Designing a nanobody against an IPExxxVDY family protein

The target is an IPExxxVDY family protein from Tunicatimonas. Its site lies near the C-terminal end of the sequence shown, where a helix leads through a loop into a strand. Our binder is a 116-residue nanobody, numbered sequentially rather than by an antibody scheme. All structures and binding outcomes here are computed, not measured.

Target sequence: MRTSLDISFQYDFVLFGINSPVKEYKLAWLLNQTCICHFKKDQDITLNKDGAATVSFTHYRYQRASQVWRLLENRPSESGLPDIYLMPELSEWNFLLWLHDPGEHISLSQLQQNLKTIPDIESFSQISVDLLANKDNLLF

Starting binder: QVQLVESGGGLVQPRGSLRLSCAASGFDIENYRLSWYRQAPGKEREMVSTIGIDGVGTNYSDSVKGRFTISRDNAKNTVYLHMNSLKPEDTAVYYCNAGGGRNSPWGQGTQVTVSS

In silico complex, binder last:
């Protein structure tokens, strides 16, 4: 968690919610086929819950030059865990697509057109990050 | 608030036609797969038709294939079901849904009754 002085830092990523009934590895594969990216599994994202248990979330990563793309499962990677979310206020989305592109090389309109062609995606939406209570969970 | 409102149902004679509408409010349907379902009394809700996010991938249950046509108008935030050659077996309450039911509530539906 960042301090109040972190207000001077910029949150310079774009976020999409994605709903899909497929497993995370299948969604990563579908994105690689359709969106000119090469997601590879990376270390899980971990959260500490009030000093008790660590909770992990599945994470795929792609980097090209200054661009970083992350595909994140919004529910824990281990089965049988309680309803804990990486982003609780986004619980309607079971996947998050996180994009950092300081050079503005990604056409977001083309990305969205590509997402529309994937039959296993039931819905998606760009999410405004300004009002997210837990956006510090998405600082990498 | 997210809401789906079905309309256009009614009483119609066999071999008649109806056009159902489903208007969405509180969200834009543009990036959602859209579906029609129906439920006859004492029966489970069943899928009737789906239309993909891009409007190309349409699917129909075998019982309605060739008689029903799903379409979407994103500018009006509305999905349609054009029903032709109606049969008494089509009698049901018809519901629309966005995103396979995961992200949206069900509306009250619109009653279609096919009888003499």
């Amino acid at each position: 968690m960042r301090t109040s002085l972190d207000i001077s830092f910029q949150y310079d990523f774009v976020l999409f919610g994605i709903n899909s009934p497929v497993k995370e590895y299948k969604l990563a594969w579908l994105l690689n086929q359709t969106c000119i990216c090469h997601f590879k599994k990376d270390q899980d994202i971990t959260l500490n819950k009030d000093g008790a248990a660590t909770v992990s979330f599945t994470h795929y990563r792609y980097q090209r030059a200054s661009q970083v793309w992350r595909l994140l499962e919004n529910r824990p990677s281990e089965s049988g865990l309680p309803d804990i979310y990486l982003m609780p206020e986004l619980s309607e989305w079971n996947f998050l697509l996180w994009l950092h592109d300081p050079g503005e090389h990604i056409s977001l309109s083309q990305l969205q057109q590509n997402l529309k062609t994937i039959p296993d995606i039931e819905s998606f939406s760009q999410i405004s990050v300004d009002l997210l209570a837990n956006k510090d969970n998405l600082l990498f | 608030q997210v809401q789906l409102v079905e309309s256009g149902g009614g009483l119609v004679q066999p071999r008649g036609s109806l056009r159902l509408s489903c208007a969405a409010s509180g969200f834009d349907i543009e990036n959602y797969r859209l579906s029609w379902y129906r439920q006859a009394p004492g029966k489970e809700r069943e899928m009737v038709s789906t239309i993909g996010i891009d409007g190309v991938g349409t699917n129909y249950s075998d019982s309605v294939k060739g008689r029903f046509t799903i379409s979407r108008d994103n500018a009006k935030n509305t999905v349609y079901l054009h029903m032709n050659s109606l049969k008494p077996e089509d009698t049901a309450v018809y519901y629309c849904n966005a995103g396979g039911g995961r992200n949206s509530p069900w509306g009250q539906g619109t009653q279609v009754t096919v009888s003499s």

In the binder's CDR1, Glu30 forms a salt bridge with the target's Lys116. Asn31 and Arg33 make backbone-to-backbone hydrogen bonds with the target's Phe124 and Glu122, while Tyr32 rests on its Ser123. In CDR2, Ile53 lies against the target's Lys116, Ile121 and Phe124. Each trial edits the best binder so far, which we call the template.

For trial 1, if we put serine in place of Asp54 and arginine in place of Asn103, does the binder hold on any differently? Prediction: yes, its hold weakens. Asp54 only grazes the target's Lys116 and Thr117, and Asn103, in CDR3, has no lasting contact. The variant cannot be placed with confidence, and the old contacts do not explain why.

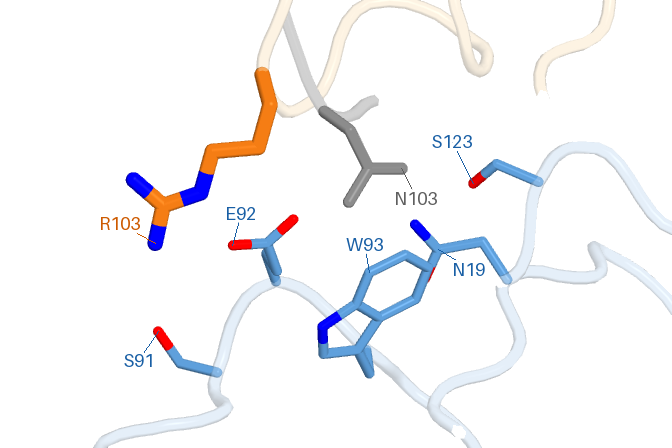
Arginine in place of Asn103 near the target's Asn19, Glu92 and Trp93, with old side chains gray, new ones orange and target residues blue. Only one of the repeated predictions is pictured each time, with dashes for its possible hydrogen bonds; the discussion ignores those that don't recur across predictions.

Where does trial 2 land against the template, with isoleucine in place of Asn31, methionine in place of Ile53 and leucine in place of Asn103? Prediction: below it. Asn31 and Ile53 both lean on the target's Phe124, so reshaping them may spoil that fit. With no reliable pose, this remains a guess.

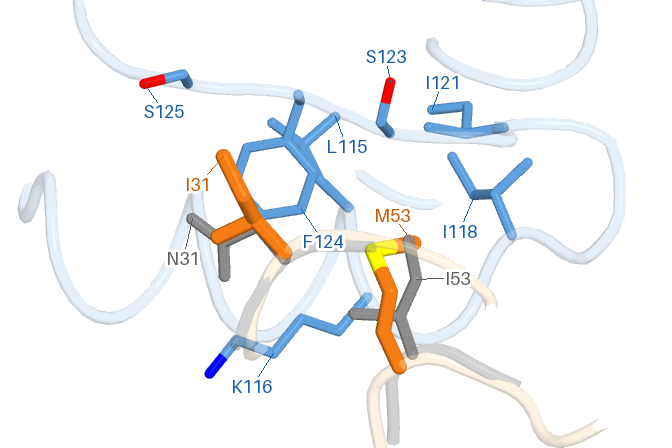
Isoleucine in place of Asn31 and methionine in place of Ile53, overlaid on the earlier pose near the target's Lys116, Ile121 and Phe124.

Should trial 3, with aspartate in place of Asn31, leucine in place of Tyr32 and alanine in place of Gly99, go forward to affinity maturation? Prediction: no, it seems to undermine binding severely. Gly99 merely brushes the target's Glu122, but the other edits put a charge beside its Phe124 and remove a ring from its Ser123. Either could hurt, though the new pose is too uncertain to tell.

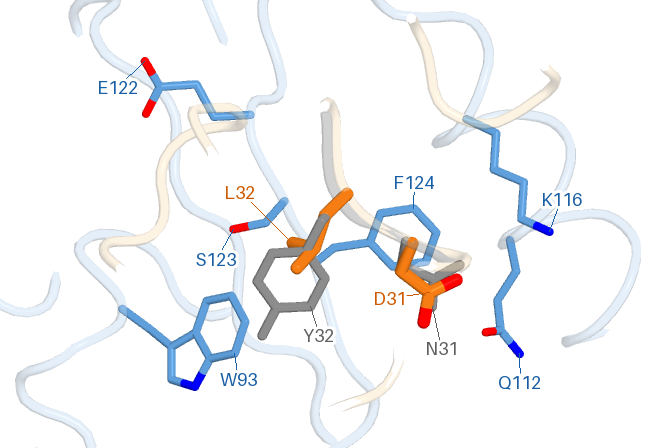
Aspartate in place of Asn31 and leucine in place of Tyr32, overlaid on the earlier pose near the target's Ser123 and Phe124.

In trial 4, do lysine in place of Arg33 and tyrosine in place of Gly99 leave affinity unchanged? Prediction: no, affinity rises. Lys33 gives up arginine's hydrogen bond to the backbone of the target's Pro119 but keeps the backbone pairing and packing with its Glu122. Tyr99 now also presses against that glutamate, and its backbone hydrogen-bonds to the target's Ser123. Fuller coverage of the strand may explain the gain. Both edits enter the template.

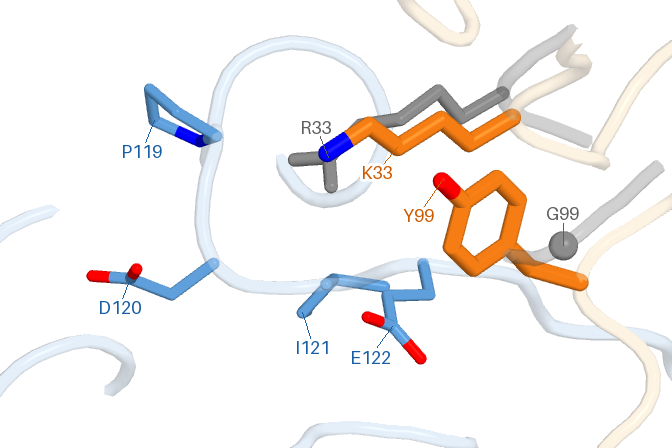
Lysine in place of Arg33 and tyrosine in place of Gly99, beside the target's Pro119 and Glu122.

Imagine, for trial 5, the template with tyrosine in place of Asp54, alanine in place of Gly100 and asparagine in place of Gly101. How does its affinity compare? Prediction: far lower. The backbone of Gly100 hydrogen-bonds to the target's Asn19, while Gly101 and Asp54 only skim the surface. No convincing pose emerges, so we cannot separate a change in CDR3 shape from the added bulk in CDR2.

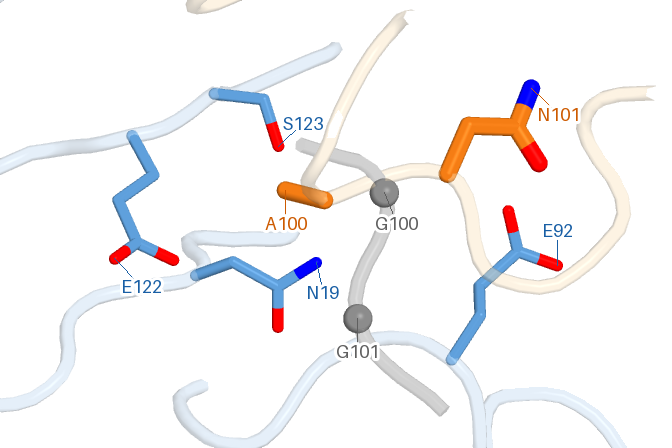
Alanine in place of Gly100 and asparagine in place of Gly101, near the target's Asn19 and Glu92.

Is the binder improved in trial 6 by tryptophan in place of Tyr32, threonine in place of Asp54 and leucine in place of Gly100? Prediction: it appears not, as binding worsens sharply. In the template, Tyr32 sits against the target's Trp93 and Ser123, where a larger ring may not fit. The variant has no dependable pose, and the other edits could equally be responsible.

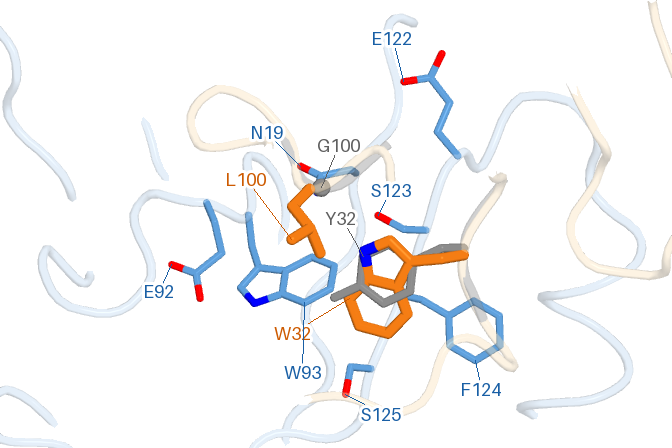
Tryptophan in place of Tyr32 and leucine in place of Gly100, near the target's Asn19, Trp93 and Ser123.

With arginine in place of Lys33, serine in place of Asp54 and glycine in place of Tyr99, does trial 7 grip the target any differently? Prediction: yes, less firmly. Arg33 gains a salt bridge with the target's Glu122, and Arg102 and Asn103 reach its Asn19. Yet Gly99 loses the packing on that glutamate and the bond to the target's Ser123, which may matter more. Ser54 still grazes the target's Lys116. This variant has a pose and differs from trial 1 only at position 103, suggesting that Arg103 unsettled that earlier design.

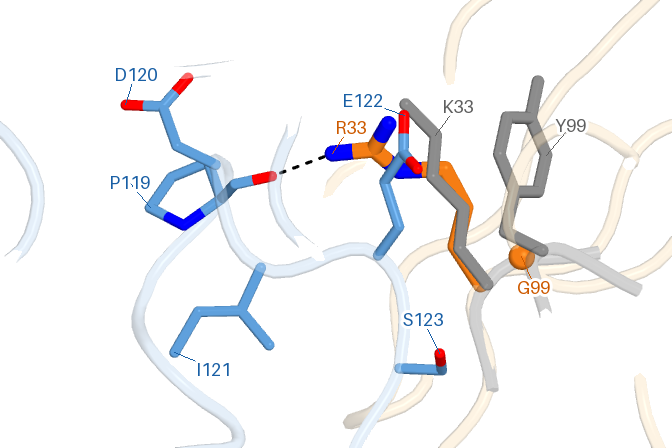
Arginine in place of Lys33 and glycine in place of Tyr99, beside the target's Glu122 and Ser123.

Where do tryptophan in place of Asn31, asparagine in place of Gly100 and glutamate in place of Arg102 put trial 8 relative to the template? Prediction: far below it. Arg102, although near the target's positive Arg75, forms a salt bridge with its Asp83 and a hydrogen bond with its Tyr85. Glutamate could repel that aspartate, and tryptophan could crowd the target's Phe124, but there is no trustworthy pose to check.

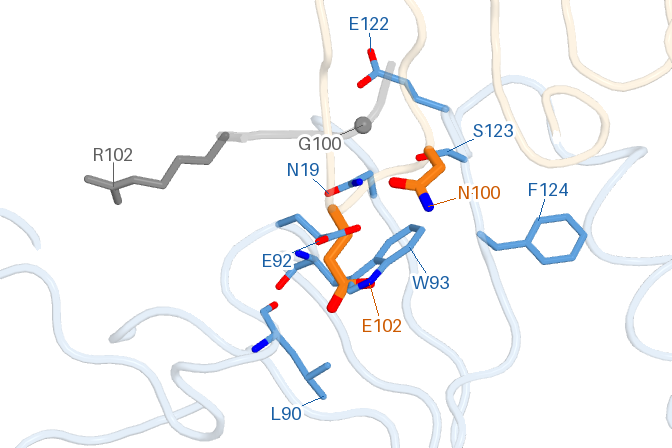
Glutamate in place of Arg102 and asparagine in place of Gly100, overlaid on the earlier pose near the target's Asn19, Glu92 and Trp93.

Do tyrosine in place of Ile53 and alanine in place of Gly100, our trial 9, belong in a maturation round? Prediction: no, binding seems to suffer greatly. Ile53 nestles among the target's Lys116, Ile121, Glu122 and Phe124, a patch that may suit its compact, branched shape better than a ring. However, the pose is unresolved, and Ala100 was also present in trial 5.

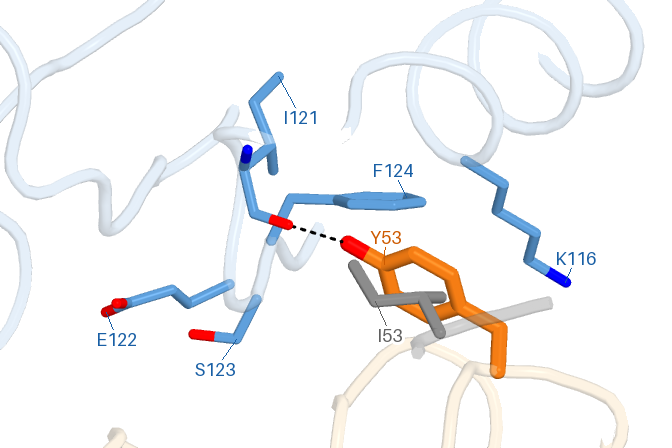
Tyrosine in place of Ile53, beside the target's Lys116, Ile121 and Phe124.

Does affinity stay as it is in trial 10, with threonine in place of both Gly52 and Gly57 and lysine in place of Tyr99? Prediction: no, it increases. Lys99 preserves tyrosine's contacts with the target's Glu122 and Ser123, and its positive charge may complement the glutamate. Positions 52 and 57 make no consistent contact before or after, so any benefit there may come from stiffening CDR2. All three edits join the template.

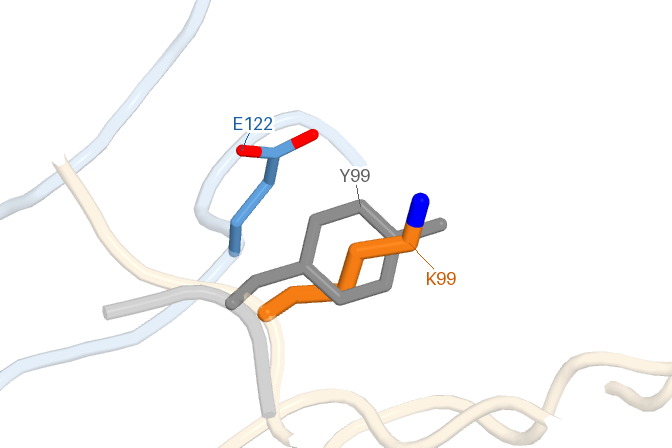
Lysine in place of Tyr99, beside the target's Glu122.

Picture trial 11 as the template with aspartate in place of Glu30, tyrosine in place of Lys99 and serine in place of Arg102. How does affinity compare? Prediction: it is roughly unchanged. The shorter Asp30 loses the salt bridge to the target's Lys116, Ser102 loses the hydrogen bond to its Tyr85, and Tyr99 keeps lysine's contacts. Meanwhile, Asn31 gains a bond to the backbone of the target's Phe124 and Thr52 meets its Pro119, perhaps offsetting the losses. The template stays.

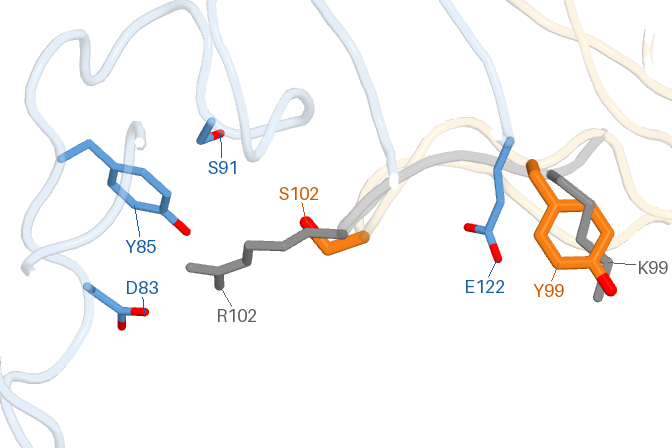
Tyrosine in place of Lys99 and serine in place of Arg102, with the target's Asp83, Tyr85 and Glu122.

Do glycine in place of Glu30 and glutamate in place of Gly101 improve the binder in trial 12? Prediction: apparently not, since binding weakens. Asn31 gains the same bond, but Gly30 loses the salt bridge and Glu101 loses glycine's light touch on the target's Asn19 and Glu92. Trial 11 tolerated losing that bridge, so a looser CDR1 or repulsion from the target's Glu92 is a likelier cause.

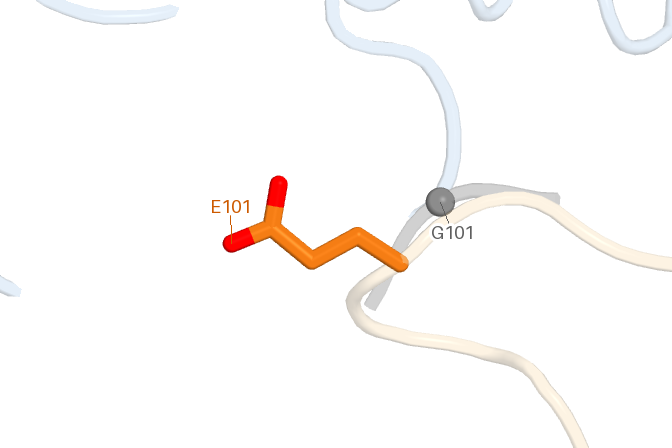
Glutamate in place of Gly101, with the old binder overlaid on the new pose and no target residue near enough to draw.

If trial 13 brings tyrosine in place of Glu30, valine in place of Ile53 and proline in place of Gly101, does the hold change? Prediction: yes, it becomes much weaker. Tyrosine cannot form the salt bridge to the target's Lys116, valine offers less surface to its Ile121 and Phe124, and proline constrains CDR3. Without a credible pose, none can be singled out.

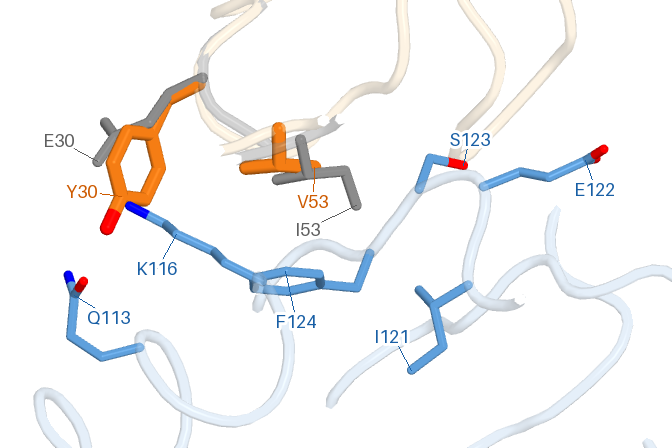
Valine in place of Ile53 and tyrosine in place of Glu30, overlaid on the earlier pose near the target's Lys116, Ile121 and Phe124.

How does trial 14 stand against the template, given phenylalanine in place of Tyr32, serine in place of Ile53 and tyrosine in place of Asp54? Prediction: far beneath it. The edits remove a hydroxyl from the ring on the target's Ser123, an acid beside its Lys116 and a hydrophobic group against its Ile121 and Phe124. That last loss looks costly, though the pose is again uncertain.

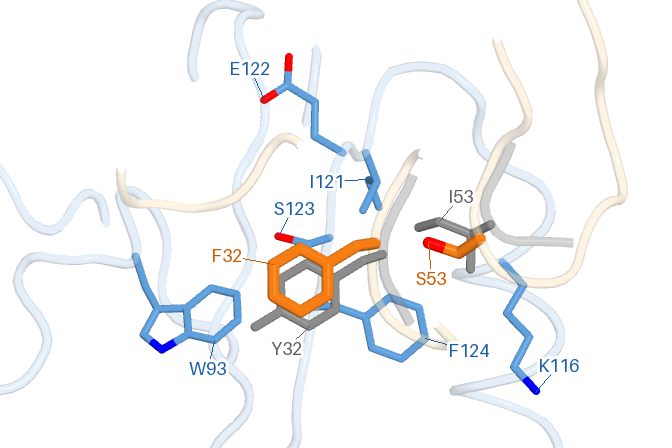
Serine in place of Ile53 and phenylalanine in place of Tyr32, near the target's Ile121, Ser123 and Phe124.

Should maturation take up trial 15, with aspartate in place of Glu30, tyrosine in place of Lys99 and phenylalanine in place of Gly100? Prediction: yes, it seems to boost binding. As in trial 11, Asp30 drops the salt bridge, Tyr99 keeps the strand contacts and Thr52 meets the target's Pro119. The difference is Phe100 together with the retained Arg102. Phe100 only brushes the target's Asn19 and Glu92, so contacts hardly explain the gain, but position 100 evidently need not be glycine. All three edits are kept.

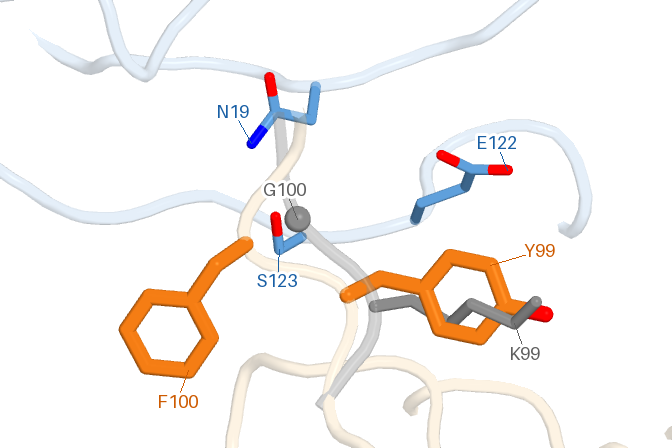
Tyrosine in place of Lys99 and phenylalanine in place of Gly100, near the target's Asn19, Glu122 and Ser123.

Trial 15 gives the best design overall, confidently posed and predicted to bind far better than the start. It carries Asp30, Lys33, Thr52, Thr57, Tyr99 and Phe100.

Final binder: QVQLVESGGGLVQPRGSLRLSCAASGFDIDNYKLSWYRQAPGKEREMVSTITIDGVTTNYSDSVKGRFTISRDNAKNTVYLHMNSLKPEDTAVYYCNAYFGRNSPWGQGTQVTVSS

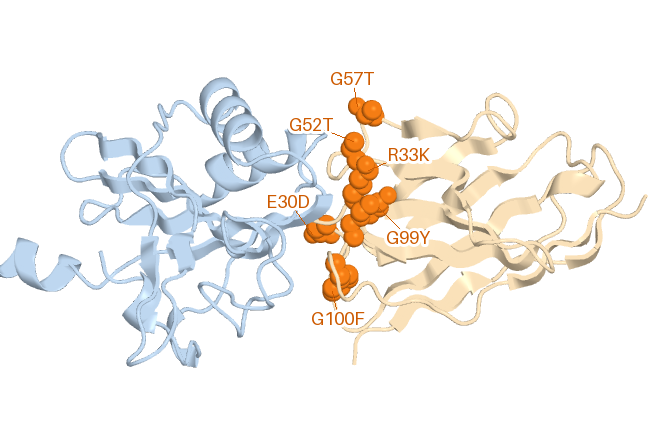
The final complex, with the target pale blue, the binder pale orange and side chains that differ from the start as orange spheres.

So what does this target want? The predictions favor a binder that pairs its backbone with the target's Glu122 and Phe124, here through Lys33 and Asn31, and rests Tyr32 on the target's Ser123. They favor a branched hydrophobic Ile53 against the target's Lys116, Ile121 and Phe124, flanked by Thr52 on its Pro119 and Asp54 on its Lys116. Binder position 99 does best with a substantial side chain, tyrosine or lysine, lying on the target's Glu122. Phenylalanine is accommodated at binder position 100, and the salt bridge from position 30 appears dispensable.

The predictions discourage returning to glycine at binder position 99 or replacing Asn31, Tyr32, Ile53, Asp54, Gly101 or Asn103. Every such variant fared worse, but each carried several edits, so these are cautions rather than rules for individual residues.